Client: Which surface of the target does this minibinder cover?

Consultant: It lies across several strands of a DUF6968 domain-containing protein from Nocardia, reaching the neighbouring loops and one side of a helix. The patch has an aromatic centre, several glycines, and arginines around its edge.

Client: Here is the target sequence: MVPTACSLALADLHASRHRVAGMTTWELGEPVATRELRKGENSVTVVFGKPQQAEGGGYYCPVRVDGIEADPTTRAIFGMDSVQALIEAMSFAGRVLEATGEYTFEGGPDLGFPRG

And here is the 72-residue starting binder: GNNKGKSPTFTYTYKDKNGNTRVLHAPFPKGFTAEFIKKLDSDTLRAILHQFEDAPPKVLDEAVKALKKQFQ

Modelled complex:
């Protein structure tokens, strides 16, 4: 079943970050890399957005996991430059997803992300 | 400076929703000096701490305050 509604308000589609109830949320932006995983029979996609210079300092790489929730949250993973942010984002995805034990990559539990 | 090639670490102890003691441990990446951290806004620091610990927003806000005090 395809999710029936986009969870983002139209006005929010044009912002790189915004606040809701005192909490900052981040936009994925242009995707630059993906990894396909399995959760049982379900397909799950880890999406990394283009690393960007952050308004509040540093660089960040957006990370989103699609195929689990109808309204997935984008995380901003920070580094000193765009390369570090990307590496840290991939390490973050590996840590969080491998810790659950619920995902496989190419049939195995090693999801293939760098370890930080 | 910090030419030793080490970044600072940060720890923050809190109670989760079940009353269990948790420790937020942030081994900051290379280049995350005290000077760099001090220049970041609170939303950025919260996001950084959240990448190391899935804590409730209020805990993250308190941890950001503690982080700023440590790196003043």

How do they fit together?

Consultant: Every structure and every effect on binding here is computed by a model, and none is measured. The binder's second helix sets Thr44, Ala47 and Ile48 against target Phe78. Binder Asp41 and Asp43 form salt bridges with target Arg17 and Arg19, while binder Phe32 and Phe36 rest on target Met80. Each candidate is built on the best design so far, the reference, and compared with it.

Client: What does Ala55Val do?

Consultant: It is predicted to leave binding about the same, so the starting design remains the reference. Neither side chain at this loop position touches the target steadily, and small contact changes elsewhere have no evident net effect.

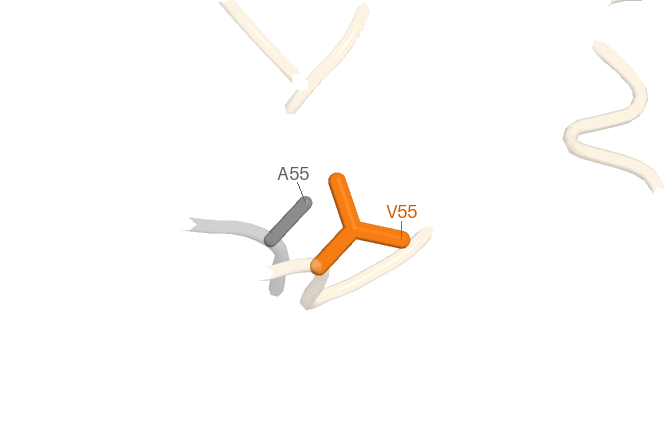
Ala55Val is shown with the old side chain gray and the new one orange; target residues, blue in other close-ups, are too distant to be drawn. Only one of the repeated predictions is pictured each time, with dashes for its possible hydrogen bonds; only those that persist from model to model count as bonds in the text.

Client: And Thr44Gly?

Consultant: This candidate is more likely to bind, by the model, and becomes the reference. Thr44, in the second helix, presses against target Phe78, whereas glycine only grazes Phe78 and Arg17. Glycine usually costs a helix some stability, but removing the branched side chain may let this one settle more comfortably on the target.

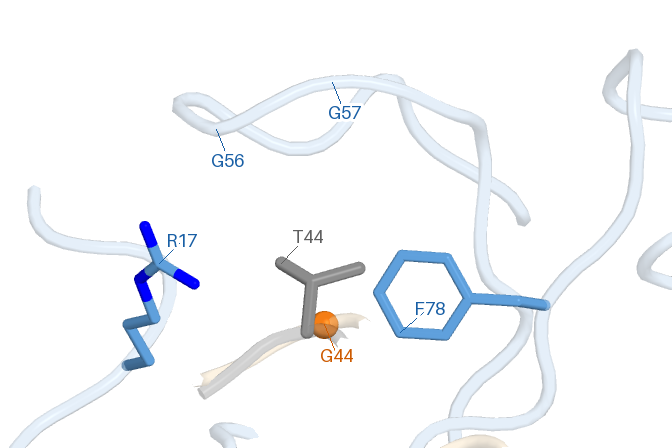
Thr44Gly is shown with target Arg17, Gly56, Gly57 and Phe78.

Client: How about Asp43Glu + His50Gln?

Consultant: The pair leaves the predicted stability of the complex about unchanged and is not kept. Glu43 retains the salt bridge to target Arg19 and the hydrogen bond to Thr24, though it now merely touches Arg17. Further along the helix, Gln50 still leans on target Arg75 but loses a backbone hydrogen bond to it. Much of the original chemistry survives, which may explain the tolerance.

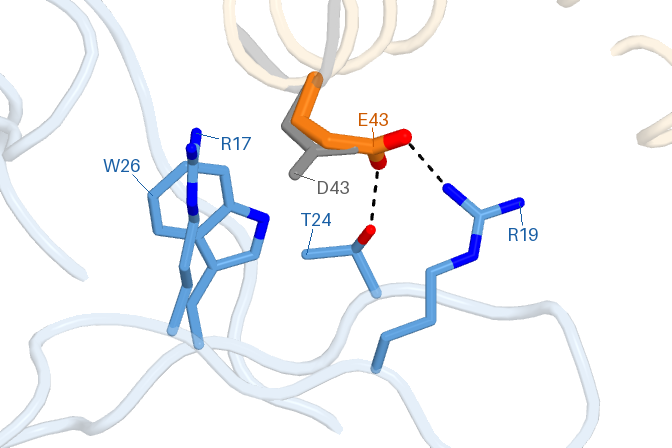
Asp43Glu is shown with target Arg17, Arg19, Thr24 and Trp26.

Client: What happens with Phe32Leu?

Consultant: It is predicted to weaken binding. In the reference, this loop phenylalanine covers target Phe78, Gly79 and Met80; with leucine, the binder cannot be placed reliably. A flat ring probably suits the exposed backbone around a glycine better than a smaller, branched side chain.

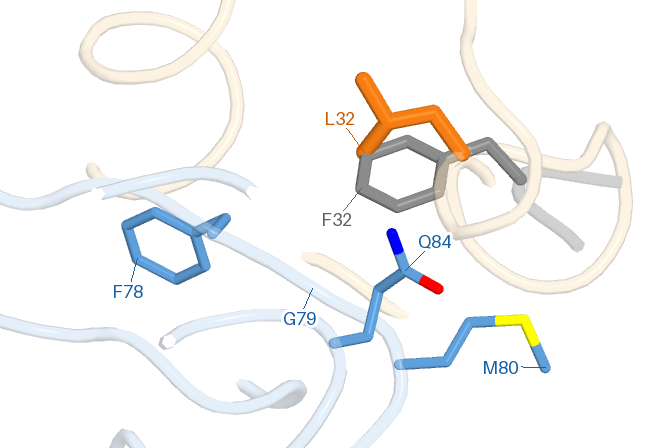
Phe32Leu is shown with target Phe78, Gly79, Met80 and Gln84.

Client: And Leu40Gly?

Consultant: By the model, it is about as likely to bind as the reference, which stays. This loop residue loses its contact with target Gly57, and binder Asp41 loses its backbone hydrogen bond to target Gly56. Neither interaction appears essential.

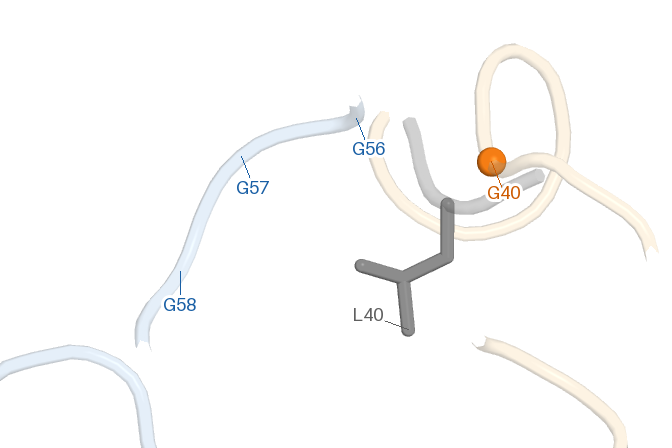
Leu40Gly is shown with target Gly56, Gly57 and Gly58.

Client: What about Gln51Trp?

Consultant: That substitution is predicted to destabilize the complex. Gln51, in the second helix, lies against target Ile77, and tryptophan keeps that contact while also reaching Phe92. The contacts don't explain the loss, but added hydrophobic contact evidently need not help.

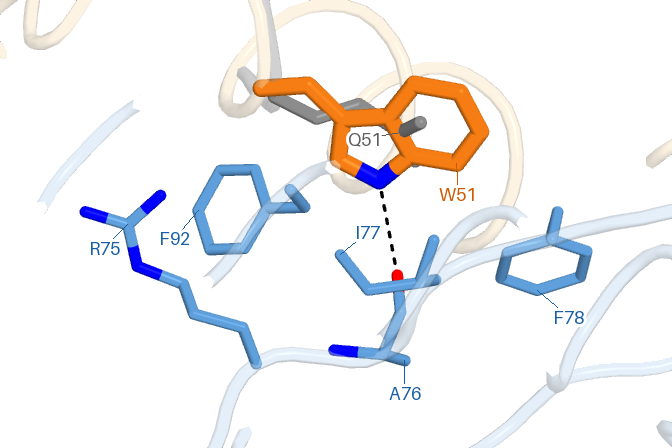
Gln51Trp is shown with target Arg75, Ile77, Phe78 and Phe92.

Client: How does Phe32Tyr + Ala47Val fare?

Consultant: It is far less likely to bind, by the model, and has no dependable bound arrangement. Tyrosine adds a hydroxyl to the ring over target Gly79, while valine adds branching where Ala47 meets target Trp26 and Phe78. Crowding is plausible, but this pair alone cannot tell us which substitution is responsible.

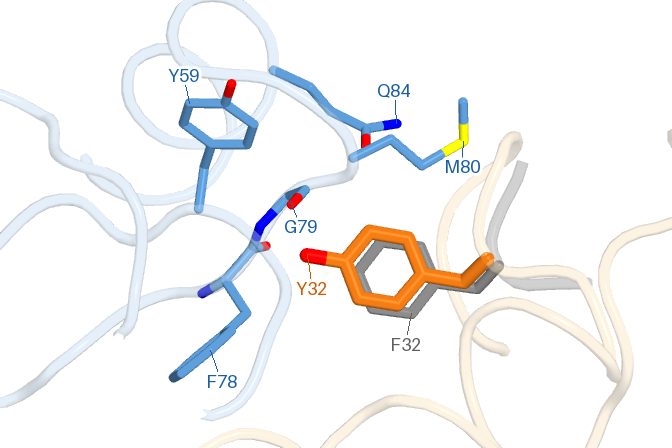
Phe32Tyr, with the variant laid onto the reference pose, is shown near target Tyr59, Phe78, Gly79 and Met80.

Client: And Asp43Trp + His50Gln?

Consultant: Binding is predicted to weaken greatly. The binder has no reliable placement, and tryptophan cannot reproduce the salt bridges from Asp43 to target Arg17 and Arg19. Since His50Gln is tolerated alongside Glu43, the bulky, uncharged residue at position 43 is the likelier cause.

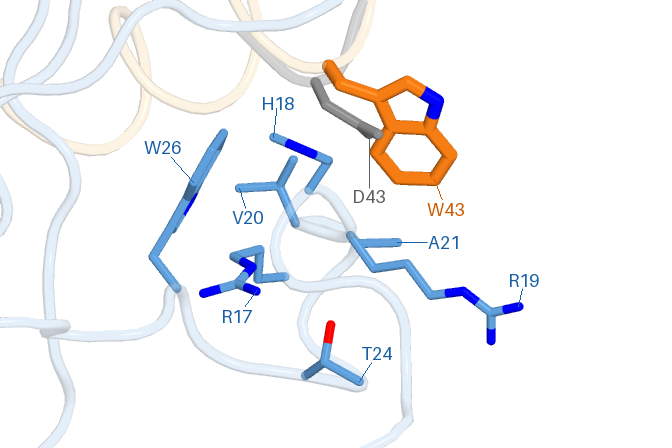
Asp43Trp is shown with target Arg17, Arg19, Thr24 and Trp26.

Client: What does Asp41Thr + Gly44Ile do?

Consultant: Together they are predicted to destabilize the complex. Thr41, in the loop before the second helix, keeps the backbone hydrogen bond to target Gly56 but gives up the salt bridge to Arg17. Ile44 touches target Gly56, Gly57 and Phe78, yet the binder shifts and its Ala47 leaves target Trp26. Lost charge, added bulk or both could account for this.

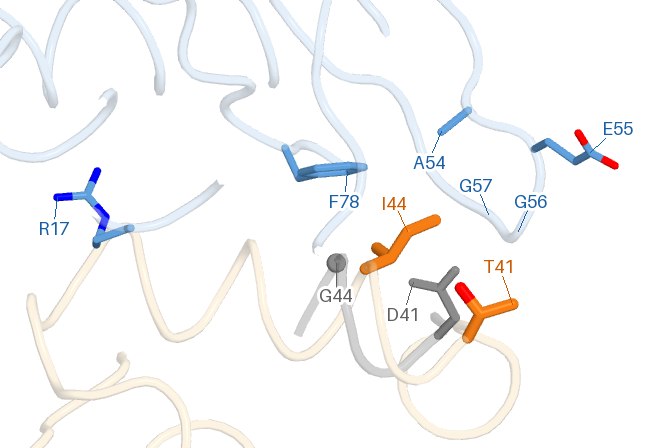
Asp41Thr + Gly44Ile is shown with target Arg17, Gly56, Gly57 and Phe78.

Client: And Asp43His?

Consultant: The model makes this candidate less likely to bind. Aspartate pairs with target Arg17 and Arg19 and hydrogen-bonds to Thr24, whereas histidine only brushes Thr24 and Trp26. Taken with the glutamate and tryptophan candidates, this suggests that position 43 needs a negative charge.

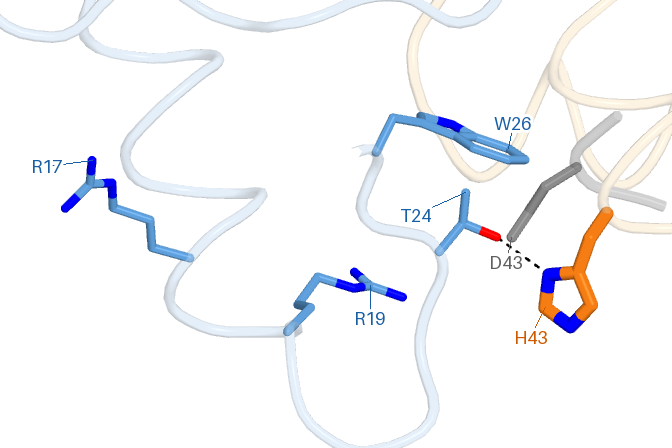
Asp43His is shown with target Arg17, Arg19, Thr24 and Trp26.

Client: What about Lys30His + Asp41Val?

Consultant: The pair is predicted to weaken binding, and where the binder sits becomes uncertain. In the reference, loop residue Lys30 makes a backbone hydrogen bond to target Gln84, and Asp41 pairs with target Arg17. Histidine could in principle keep a backbone bond, while valine cannot form a salt bridge, but their effects are not separated.

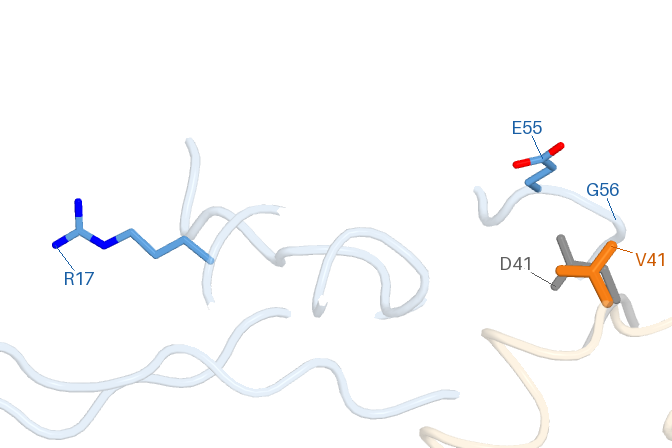
Asp41Val is shown with target Arg17, Glu55 and Gly56.

Client: And Asp41Pro?

Consultant: It is less likely to bind, by the model. Proline touches target Glu55 but loses both the salt bridge to Arg17 and the backbone hydrogen bond to Gly56. Leu40Gly loses that same hydrogen bond without penalty, so the missing charge, or proline's rigidity, probably matters more.

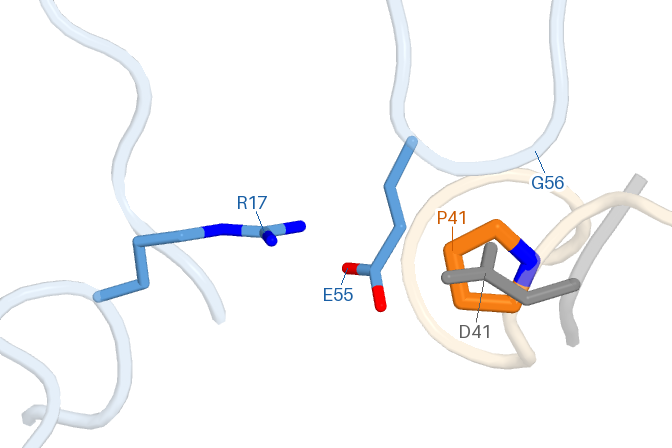
Asp41Pro is shown with target Arg17, Glu55 and Gly56.

Client: How does Ala47Arg fare?

Consultant: It is predicted to destabilize the complex severely, leaving no trustworthy pose. Alanine's methyl group nestles against target Trp26 and Phe78, where a long, charged side chain probably has no room.

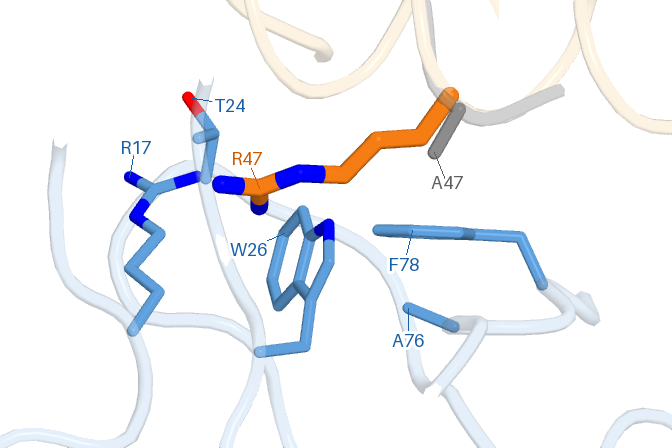
Ala47Arg, with the variant laid onto the reference pose, is shown near target Arg17, Trp26, Ala76 and Phe78.

Client: What about Arg46Ile?

Consultant: It is predicted to strengthen binding, and joins Gly44 in the reference. Arg46, in the second helix, only skims target Met23, and isoleucine makes no lasting contact, so contacts don't explain the gain. Removing a positive charge near an arginine-rich surface may help.

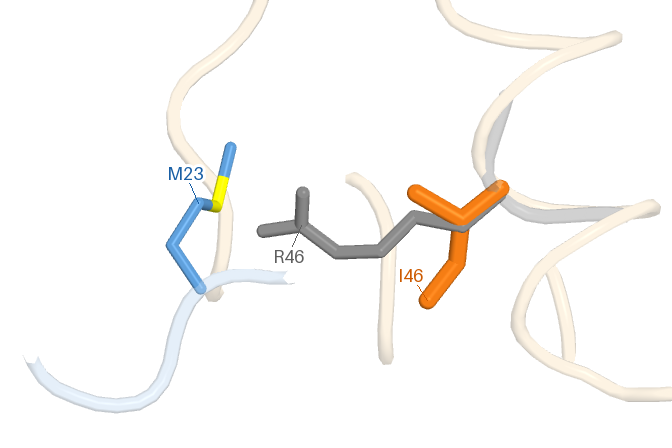
Arg46Ile is shown with target Met23.

Client: And Ala47Met?

Consultant: This candidate is far less likely to bind, by the model. The fit of Ala47 against target Trp26 and Phe78 gives way to an uncertain placement. Methionine is hydrophobic and flexible yet fares much like arginine, which points to size as the problem.

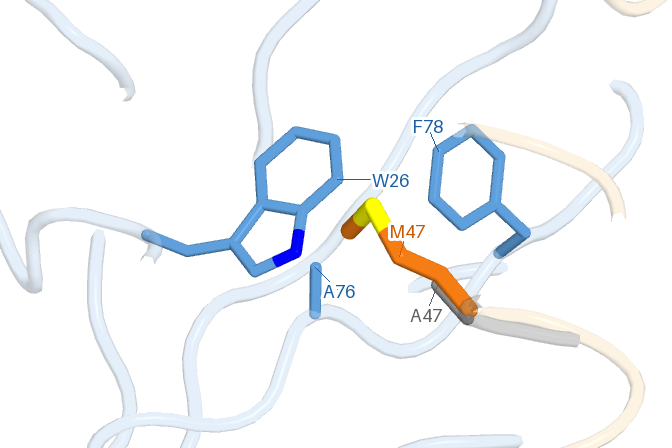
Ala47Met, with the variant laid onto the reference pose, is shown near target Trp26, Ala76 and Phe78.

Client: What happens with Lys30His + Gln51Phe?

Consultant: Predicted binding weakens sharply, with no reliable pose. In this reference, Gln51 touches target Ile77 and hydrogen-bonds to the backbone of Phe78, and it also makes a backbone hydrogen bond with Arg95. Phenylalanine lacks glutamine's polar amide, as does the earlier tryptophan. However, His30, near target Gln84, appears only in unfavorable pairs and may share the blame.

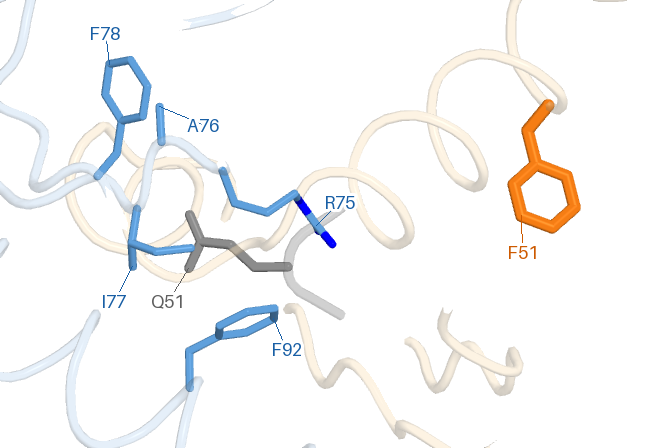
Gln51Phe, with the variant laid onto the reference pose, is shown near target Arg75, Ile77, Phe78 and Phe92.

Client: And Phe32Tyr + Phe36Met?

Consultant: The pair is predicted to stabilize the complex, and both enter the reference. Tyr32 rests on target Gly79 and Met80 and adds a hydrogen bond to the Gly79 backbone. Met36, in the first helix, stays on target Met80 and trades Gly58 for Gly57. The binder shifts, bringing its Pro29 onto target Phe78 and Gly79, and its Lys39 onto target Gly56. Neither substitution earns the credit alone, but tyrosine's presence here suggests that valine is the trouble in Phe32Tyr + Ala47Val.

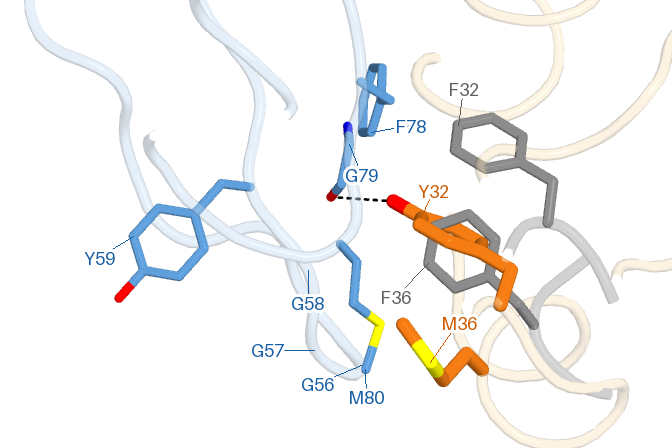
Phe32Tyr + Phe36Met is shown with target Gly57, Gly58, Phe78, Gly79 and Met80.

Client: What does Phe52His do?

Consultant: It makes binding more likely, by the model, and is carried into the reference. Neither residue at this second-helix position holds a contact with the target, and binder Met36 merely moves from target Gly57 to Gly56. The contacts leave this gain unexplained.

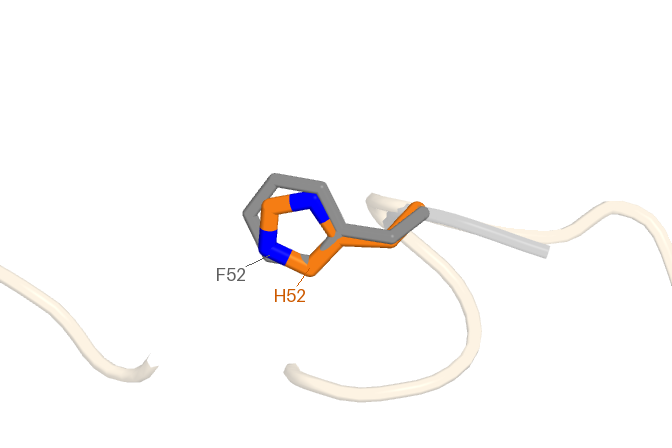
Phe52His is shown with no target residue near enough to be drawn.

Client: How about Gly31Ile?

Consultant: It is predicted to weaken binding greatly, so the reference stands. Gly31 hardly meets target Met80, while isoleucine forms a backbone hydrogen bond with it and touches Glu88. In exchange, binder Pro29 leaves target Phe78 and Gly79, and binder Tyr32 loses its hydrogen bond to Gly79. Glycine may allow a loop shape worth more than the new contacts.

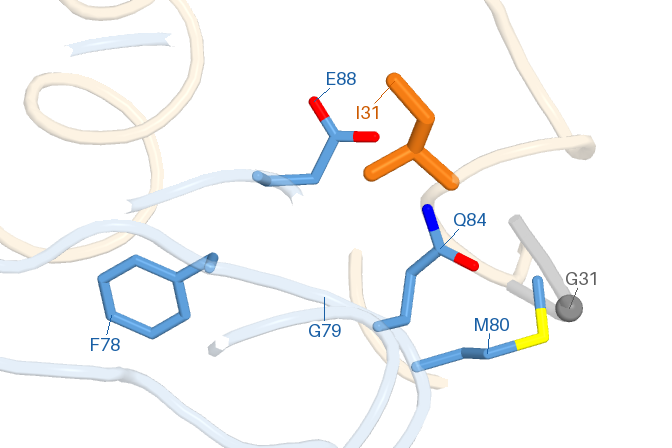
Gly31Ile, with the old binder laid onto the new pose, is shown near target Phe78, Gly79, Met80 and Glu88.

Client: Which design comes out best overall?

Consultant: The one carrying Phe32Tyr + Phe36Met + Thr44Gly + Arg46Ile + Phe52His. By the model, it is far more likely to bind than the starting design, and its interface is predicted with confidence. Its sequence is: GNNKGKSPTFTYTYKDKNGNTRVLHAPFPKGYTAEMIKKLDSDGLIAILHQHEDAPPKVLDEAVKALKKQFQ

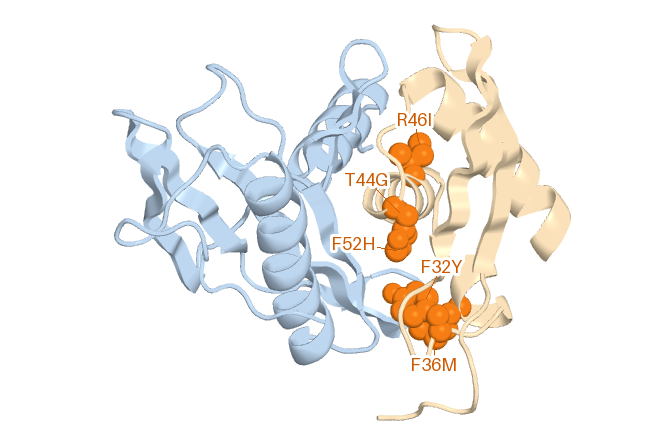
The whole final complex is shown with the target pale blue, the binder pale orange, and side chains that differ from the start as orange spheres.

Client: So what does this target want from a binder?

Consultant: The predictions favor a helix with small side chains facing target Trp26 and Phe78: alanine at binder position 47 and glycine at 44, with Ile48 packing alongside. They favor acidic residues at binder positions 41 and 43, near target Arg17 and Arg19. In the final design both aspartates pair with Arg17, while binder Asp61 takes up Arg19. Glutamine suits binder position 51, beside target Ile77 and Phe92.

Over target Gly79 and Met80, they favor the binder's Gly31 followed by an aromatic ring, best as Tyr32 combined with Met36. Binder Ile46 and His52 are also favored despite making no steady contact. The changes to avoid, by the model, are enlarging Ala47, removing the charge at 41 or 43, putting a large aromatic at 51, replacing the ring at 32 with leucine, and placing a branched side chain at 31.